Target, a bacterial YchJ-like middle NTF2-like domain-containing protein (possibly a single domain of it): MKSFANKPCPCGSNRKYKKCCMLLHKGKSANSALELMKSRYSAYATKNYRYILKTEHPSKQICEDEIKAFCEYRFKKLEILDCVQNDQEAFVEFKAYIDDFILHERSRFVKEDGVWYYIDGIIFD

Starting binder, a nanobody of 115 residues: QLQLVESGGGLVQAGGSMRLSCAASRNIISMLVGWHRQAPGKQRELVAKILGSKPDYADSVKGRFTISRDNTKNTVYLQMNSLKVEDTAVYYCAAASMFNMERYWGQGTQVTVSS

In silico complex, binder last:
Amino acid sequence: MKSFANKPCPCGSNRKYKKCCMLLHKGKSANSALELMKSRYSAYATKNYRYILKTEHPSKQICEDEIKAFCEYRFKKLEILDCVQNDQEAFVEFKAYIDDFILHERSRFVKEDGVWYYIDGIIFD
Amino acid sequence: QLQLVESGGGLVQAGGSMRLSCAASRNIISMLVGWHRQAPGKQRELVAKILGSKPDYADSVKGRFTISRDNTKNTVYLQMNSLKVEDTAVYYCAAASMFNMERYWGQGTQVTVSS
């Protein structure tokens, strides 16, 4: 976390972490589903499991220990393939390069009471 | 959807060995896959899990059970050695996807360890 502040943001913006996703990790609200998705990717990459918990839709049953396990992987690169958003719902399709595999997912986000949440997604082979 | 099918359960004498298999209907390389068990009258408990090639075990099975995966077959295994009567349970395979945290369960396979 603190060792990441002056490094490039994991989300791929080419800005320093402290001037990019760290702002959201410290309390700034995401202005779009894409910004939320990028900040969640960065949270995994910086082992910020509390941010993952906070931004998961409240209806989801999630296990903190599983999130922590996922944070132990090495996150190499994030590639955004598509983003479609309206006022209430959004989809972000991406490839995440993690250790020796690629996660290709089209994730769905919903906006409730002015706040974007991650809700579910489709994983491609 | 992801379907998980357990196999390999049955009756075994205490001290014996048994291998359970969990076959997935699609690629599970990015998923956290685990074995859980539920003995009569008890809550379901995590026995072992594997993410990538990194296993983790409940204290009660460390040194006796080994979880492994074969991604070319979309299959996760639980090798159970030095079985005890206390290991008698229905064993369930479970998988959780990264990011969306959706969880999938198999229907379970009975393991009975006789003294």

The site combines a hydrophobic patch (target Tyr44, Phe75, Phe94, Ala96 and Leu103) with a helix bearing target Glu66 and Phe70, followed by Tyr73 in a loop. The binder's CDR3 loop reaches both patch and helix, while CDR1 and CDR2 add contacts with the helix, target Tyr73 and target Phe101.

Numbering is sequential along each chain and follows no antibody scheme. Every swap is in the binder, and each mutant is built on and compared with the baseline, the best design so far. All structures and binding effects here are computed, not measured.

## Position 99

Binder Phe99 rests against the hydrophobic patch. How would you describe the impact of Phe99 to Tyr on binding?

Negative, the prediction says. Tyr99 leaves the patch for target Glu105 and Tyr118, probably because its hydroxyl suits the nonpolar surroundings poorly. The starting design remains the baseline.

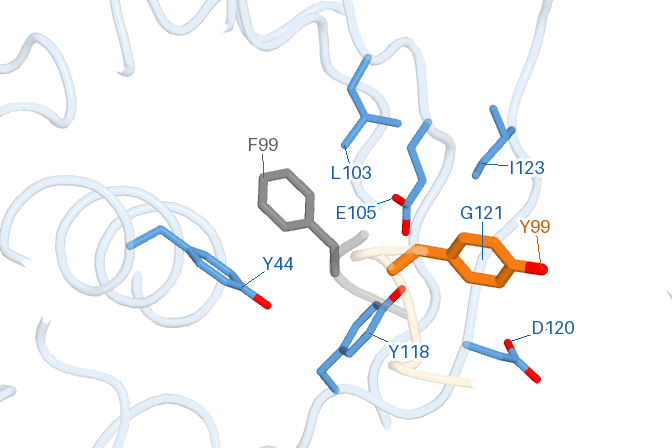
Phe99 to Tyr, with the old side chain gray, the new one orange, and target residues including Tyr44, Glu105 and Tyr118 blue. These views use one predicted model apiece and draw its polar contacts as dashes; a bond that most other predictions lack is treated as absent in the text.

## Positions 98, 101 and 103

Binder Met98 touches target Phe70, Tyr73, Phe75 and Ile98; binder Met101 touches target Ile62, Glu66 and Phe70; and binder Arg103 forms a salt bridge with Glu66. Do Met98 to Leu, Met101 to Ser and Arg103 to Ser together hurt binding?

Yes, they are predicted to hurt it. Leu98 loses target Tyr73 and Phe75, Ser101 hydrogen-bonds to target Glu56 but leaves Phe70, and the salt bridge disappears. Thinner packing and lost charge pairing may both contribute.

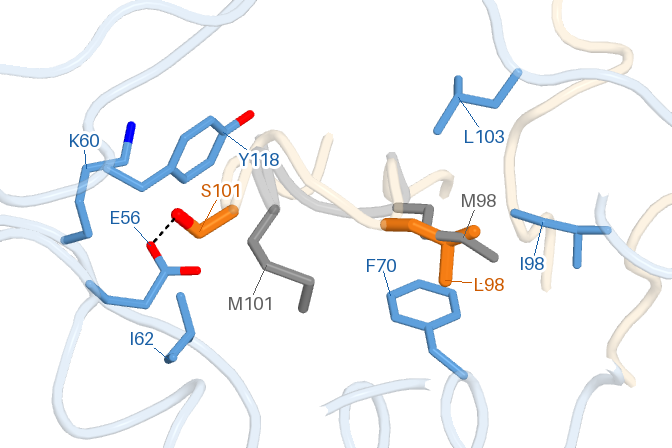
Met98 to Leu and Met101 to Ser, with target Glu56, Ile62 and Phe70.

## Positions 96 and 98

Binder Ala96 only grazes target Glu66 and Phe70, while Met98 lies against target Phe70, Tyr73, Phe75 and Ile98. Is binding impaired by Ala96 to Thr with Met98 to Ile?

Not at all; predicted binding is enhanced. Thr96 hydrogen-bonds to target Glu66 and packs against it and Phe70, and binder Ile98 keeps the aromatic contacts. Threonine plausibly fills an underused space, though neither swap is tested alone. Both enter the baseline.

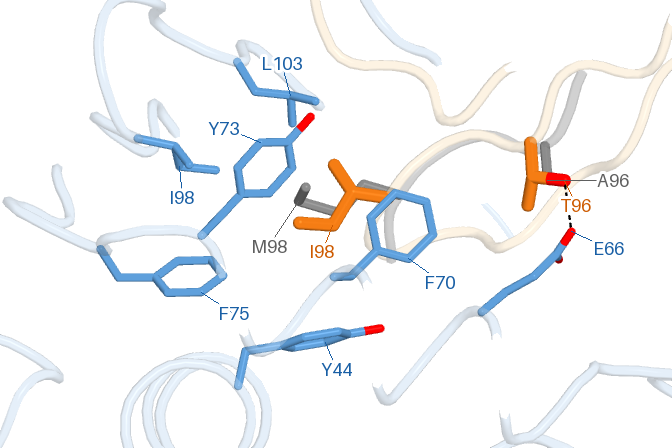
Ala96 to Thr and Met98 to Ile, with target Glu66, Phe70, Tyr73 and Phe75.

## Position 99

In this baseline, binder Phe99 touches the patch along with target Tyr41 and Ile98. What verdict would you give Phe99 to Met?

Strongly unfavourable; modelled binding falls a long way. Met99 stays in the patch but loses target Phe75, Ala96 and Ile98. A flexible hydrophobic chain apparently cannot fill the space as a broad ring does.

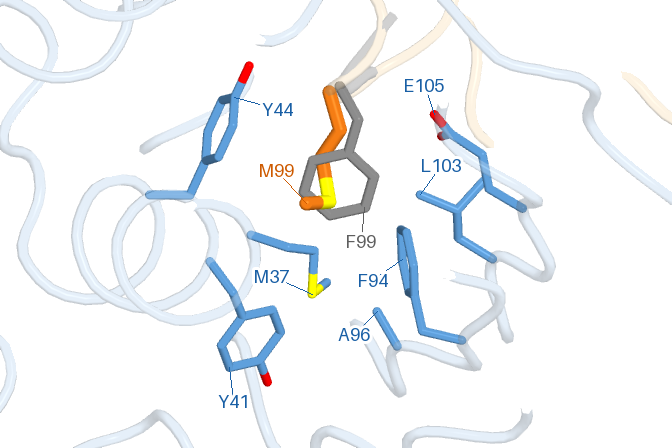
Phe99 to Met, with target Tyr41, Tyr44, Phe94 and Leu103.

## Positions 51, 98 and 99

Binder Leu51 in CDR2 touches target Ala69, Phe70 and Tyr73; binder Ile98 meets target Phe70, Tyr73 and Phe75; and Phe99 occupies the patch. What is the impact of Leu51 to Ile, Ile98 to Val and Phe99 to Gln?

Very negative, by prediction. The binder cannot be placed reliably on the target, so there are no new contacts to interpret. Polar glutamine in the patch is a reasonable suspect, but the other swaps may share the blame.

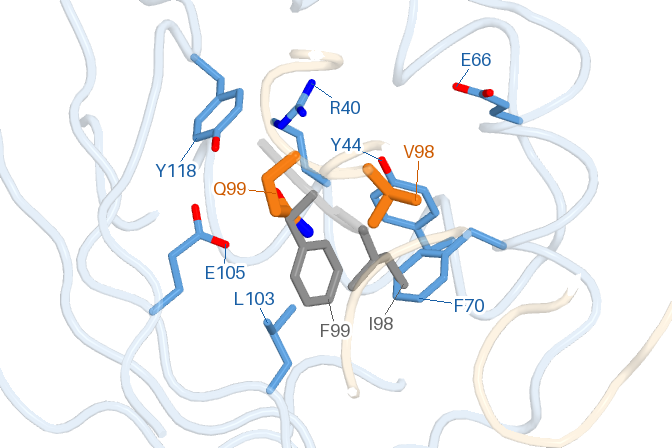
Phe99 to Gln and Ile98 to Val, with target Tyr44, Phe70 and Leu103.

## Positions 32, 100 and 103

Binder Leu32 in CDR1 touches target Glu66 and Phe70, Asn100 hydrogen-bonds to target Lys60, Tyr118 and Gly121, and Arg103 pairs with Glu66. Do Leu32 to Asn, Asn100 to Glu and Arg103 to Tyr hurt binding?

Yes, computed binding weakens. Asn32 and Tyr103 hydrogen-bond to target Glu66, but the salt bridge goes, Glu100 loses the bond to Gly121, and binder Leu51 slips off target Phe70 and Tyr73. The new polar contacts seem not to repay these losses.

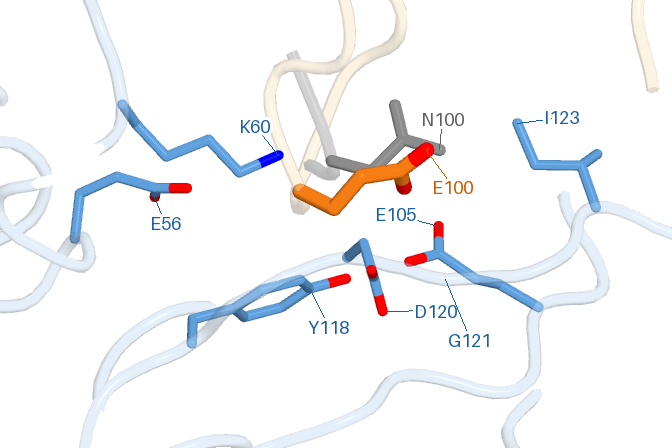
Asn100 to Glu, with target Lys60, Tyr118, Asp120 and Gly121.

## Position 97

Binder Ser97 makes only glancing contact with target Phe70 and Ile123. Is binding impaired by Ser97 to Ala?

No, it is predicted to improve. Ala97 touches the same residues just as lightly, so its own contacts do not explain the gain. Binder Ser30 acquires a backbone hydrogen bond to target Tyr73, perhaps because the loops settle differently. Ala97 joins the baseline.

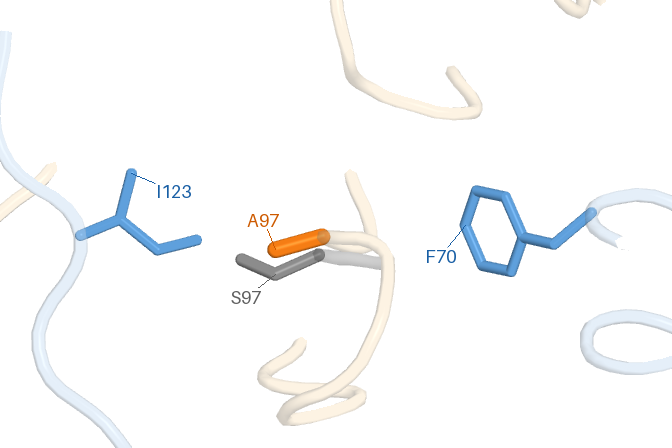
Ser97 to Ala, with target Phe70 and Ile123.

## Positions 54 and 100

Binder Lys54 in CDR2 brushes target Glu72, and Asn100 hydrogen-bonds to target Tyr118 and Gly121. What verdict would you give Lys54 to Asn with Asn100 to Ile?

Neutral; predicted binding is about flat. Asn54 finds no lasting partner. Ile100 keeps the backbone bond to Tyr118 and packs against target Glu105, Gly121 and Ile123, which may offset the lost bond to Gly121. The baseline stays.

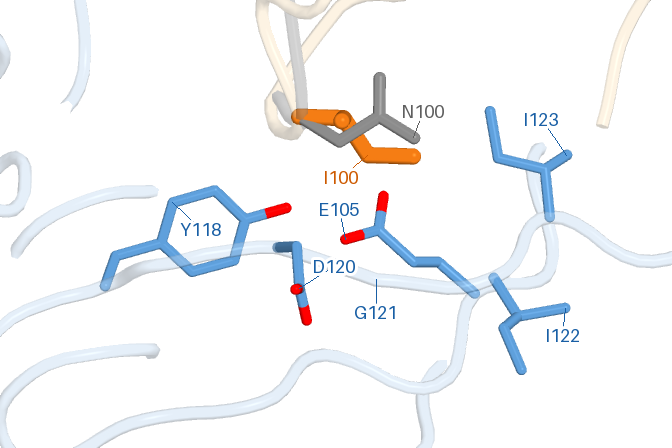
Asn100 to Ile, with target Glu105, Tyr118, Gly121 and Ile123.

## Positions 31 and 97

Binder Met31 in CDR1 scarcely reaches target Tyr73, and Ala97 skims target Phe70 and Ile123. How would you describe the impact of Met31 to Tyr with Ala97 to Ile?

Negative, according to the model. Tyr31 makes no stable contact, Ile97 packs against target Leu103 and Ile123, and binder Ser30 loses its bond to Tyr73. Added bulk at either position may disturb how the loops sit.

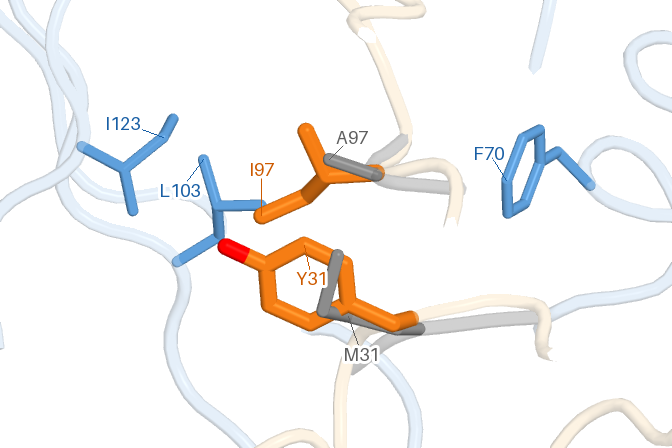
Ala97 to Ile and Met31 to Tyr, with target Phe70, Leu103 and Ile123.

## Position 100

Binder Asn100 bonds to target Tyr118 through its backbone and to target Gly121 through its side chain. Does Asn100 to Thr hurt binding?

No, predicted binding is essentially unchanged. Thr100 keeps the backbone bond and simply rests against Gly121, suggesting that the side-chain bond is dispensable. The baseline retains Asn100.

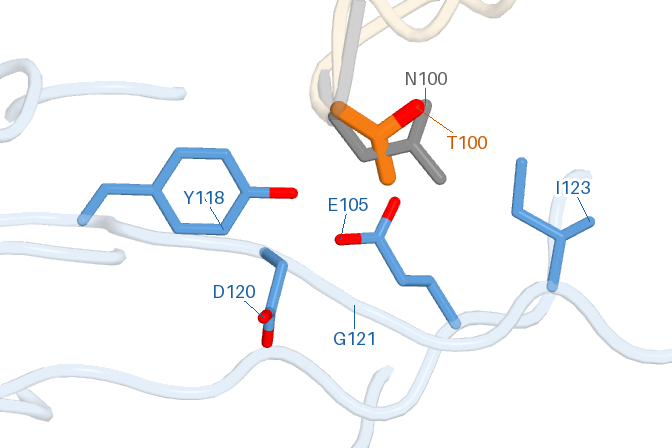
Asn100 to Thr, with target Tyr118 and Gly121.

## Position 30

Binder Ser30 in CDR1 lies against target Phe101 and has a backbone hydrogen bond to target Tyr73. Is binding impaired by Ser30 to Thr?

Yes, it is expected to be impaired. Thr30 keeps Phe101 and adds target Leu103, but loses the hydrogen bond. The extra methyl group may push the backbone out of position.

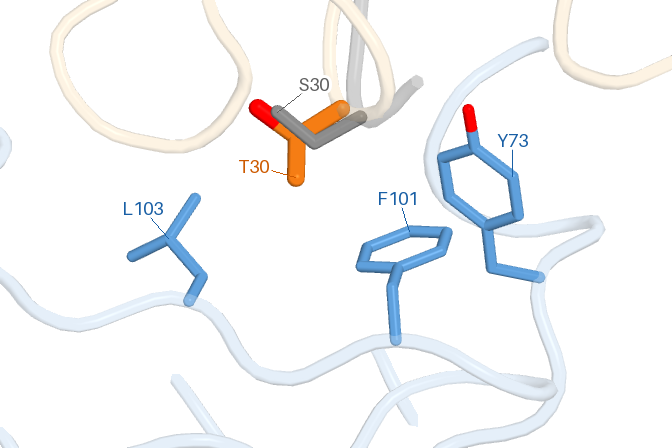
Ser30 to Thr, with target Tyr73, Phe101 and Leu103.

## Position 96

Binder Thr96 hydrogen-bonds to target Glu66 and packs against it and Phe70. What verdict would you give Thr96 to Glu?

Unfavourable; computed binding goes down. Glu96 still touches Phe70 but puts a negative charge beside Glu66, so repulsion likely replaces the hydrogen bond. Binder Ser30, Leu32 and Leu51 also lose contacts.

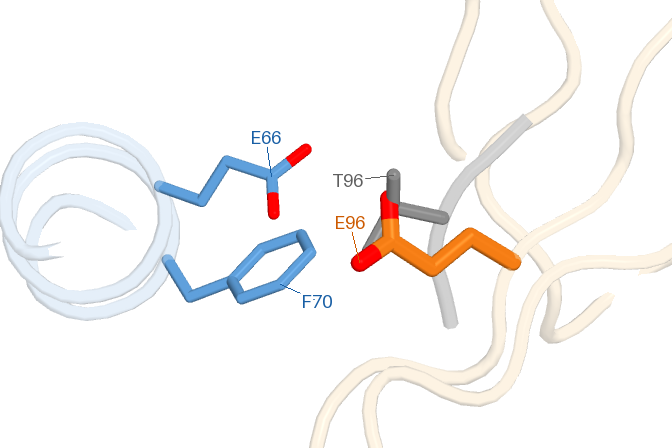
Thr96 to Glu, with target Glu66 and Phe70.

## Positions 96 and 101

Binder Thr96 bonds to target Glu66, while Met101 covers target Ile62, Glu66, Ile67 and Phe70. What is the impact of Thr96 to Glu combined with Met101 to His?

Negative, the prediction indicates. His101 hydrogen-bonds to target Tyr44 and keeps the hydrophobic contacts, but Glu96 again sits near Glu66. Histidine apparently cannot make up for the charge clash.

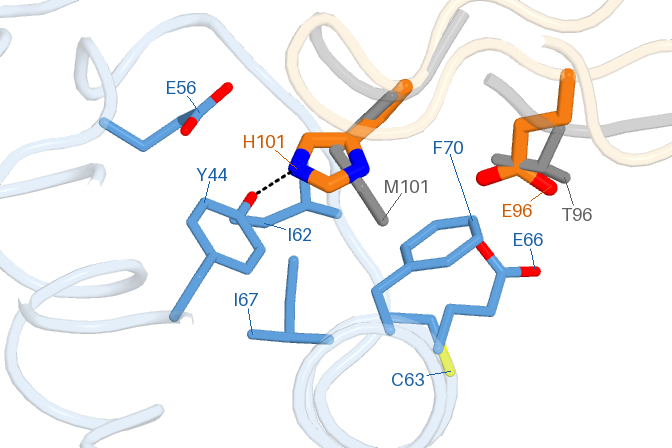
Thr96 to Glu and Met101 to His, with target Tyr44, Ile62, Glu66 and Phe70.

## Positions 54, 101 and 103

Binder Lys54 lightly touches target Glu72, Met101 covers target Ile62, Glu66, Ile67 and Phe70, and Arg103 pairs with Glu66. Do Lys54 to Arg, Met101 to Phe and Arg103 to Lys hurt binding?

No, they are predicted to help. Arg54 packs against target Glu72, hydrogen-bonds to its backbone and forms a salt bridge with target Asp99. Binder Phe101 keeps methionine's partners, and Lys103 preserves the bridge to Glu66. Arginine's new bonds are a plausible cause, though the rigid ring may also contribute. All three swaps enter the baseline.

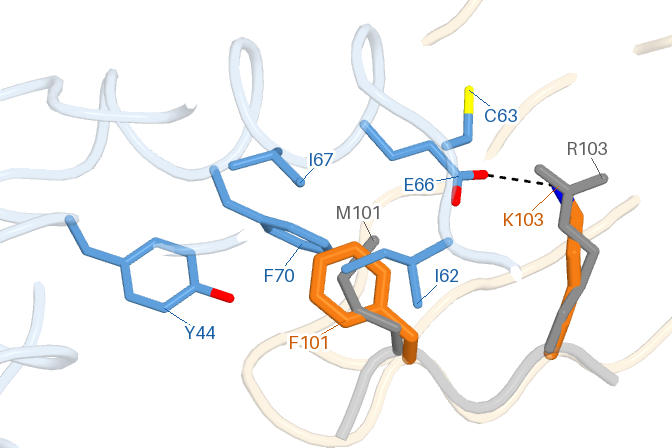
Met101 to Phe and Arg103 to Lys, with target Ile62, Glu66, Ile67 and Phe70.

## Positions 54, 96 and 101

Binder Arg54 holds target Glu72 and Asp99, while binder Thr96 and Phe101 both meet target Glu66 and Phe70. Is binding impaired by Arg54 to Asp, Thr96 to Ala and Phe101 to Leu?

Yes, modelled binding is impaired. Asp54 has no steady partner, binder Ala96 cannot form threonine's hydrogen bond, and Leu101 loses Glu66. Letting go of the target's acidic residues probably matters, but the cost cannot be assigned to one swap.

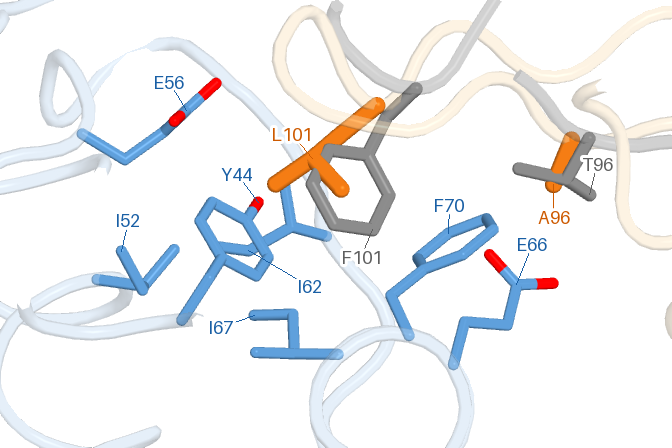
Phe101 to Leu and Thr96 to Ala, with target Ile62, Glu66, Ile67 and Phe70.

## Position 99

Binder Phe99 now contacts target Tyr44, Phe94, Ala96, Ile98 and Leu103, with a backbone bond to Tyr118. What verdict would you give Phe99 to Thr?

Highly unfavourable; predicted binding drops sharply. Thr99 hydrogen-bonds to target Glu105 and gives up the hydrophobic packing. It is likely too small and polar to anchor the loop.

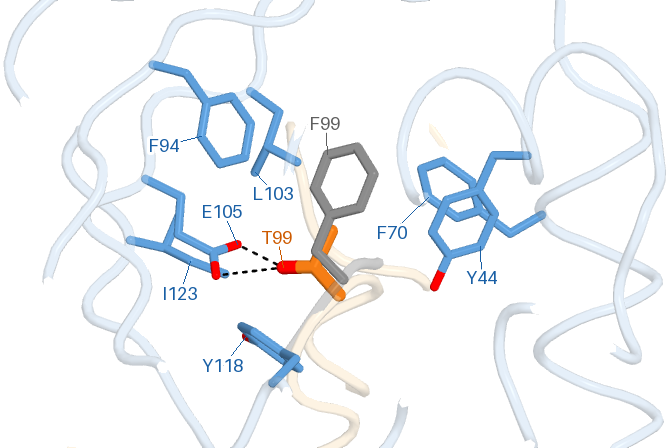
Phe99 to Thr, with target Tyr44, Phe94, Leu103 and Glu105.

## What the target wants

The best design carries Lys54 to Arg, Ala96 to Thr, Ser97 to Ala, Met98 to Ile, Met101 to Phe and Arg103 to Lys. It is predicted to bind far better than the start, and its interface is modelled with confidence.

Its sequence: QLQLVESGGGLVQAGGSMRLSCAASRNIISMLVGWHRQAPGKQRELVAKILGSRPDYADSVKGRFTISRDNTKNTVYLQMNSLKVEDTAVYYCAATAIFNFEKYWGQGTQVTVSS

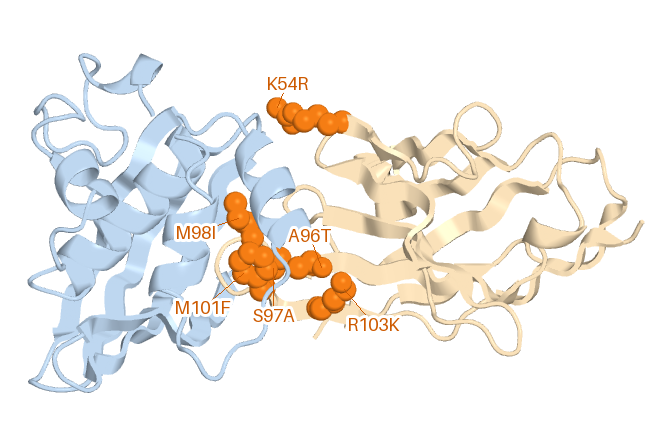
The final complex, with the target pale blue, the binder pale orange and the side chains that differ from the start as orange spheres.

Above all, the predictions favour phenylalanine at binder position 99, in the hydrophobic patch: tyrosine fares worse, and methionine and threonine far worse. Around it they favour hydrophobic side chains at binder positions 32, 51, 98 and 101, covering target Phe70 and its neighbours.

They also favour partners for the target's acids: binder Thr96 and a positive charge at 103 for target Glu66, and binder Arg54 for target Glu72 and Asp99. Much of the support for these charged and flanking hydrophobic choices comes from combined swaps, so individual contributions are uncertain.

Small residues are preferred at binder positions 30 (serine) and 97 (alanine), while position 100 appears tolerant of threonine or isoleucine. The predictions argue against replacing Phe99, placing an acid at binder position 96, or trading hydrophobic packing and salt bridges for scattered hydrogen bonds.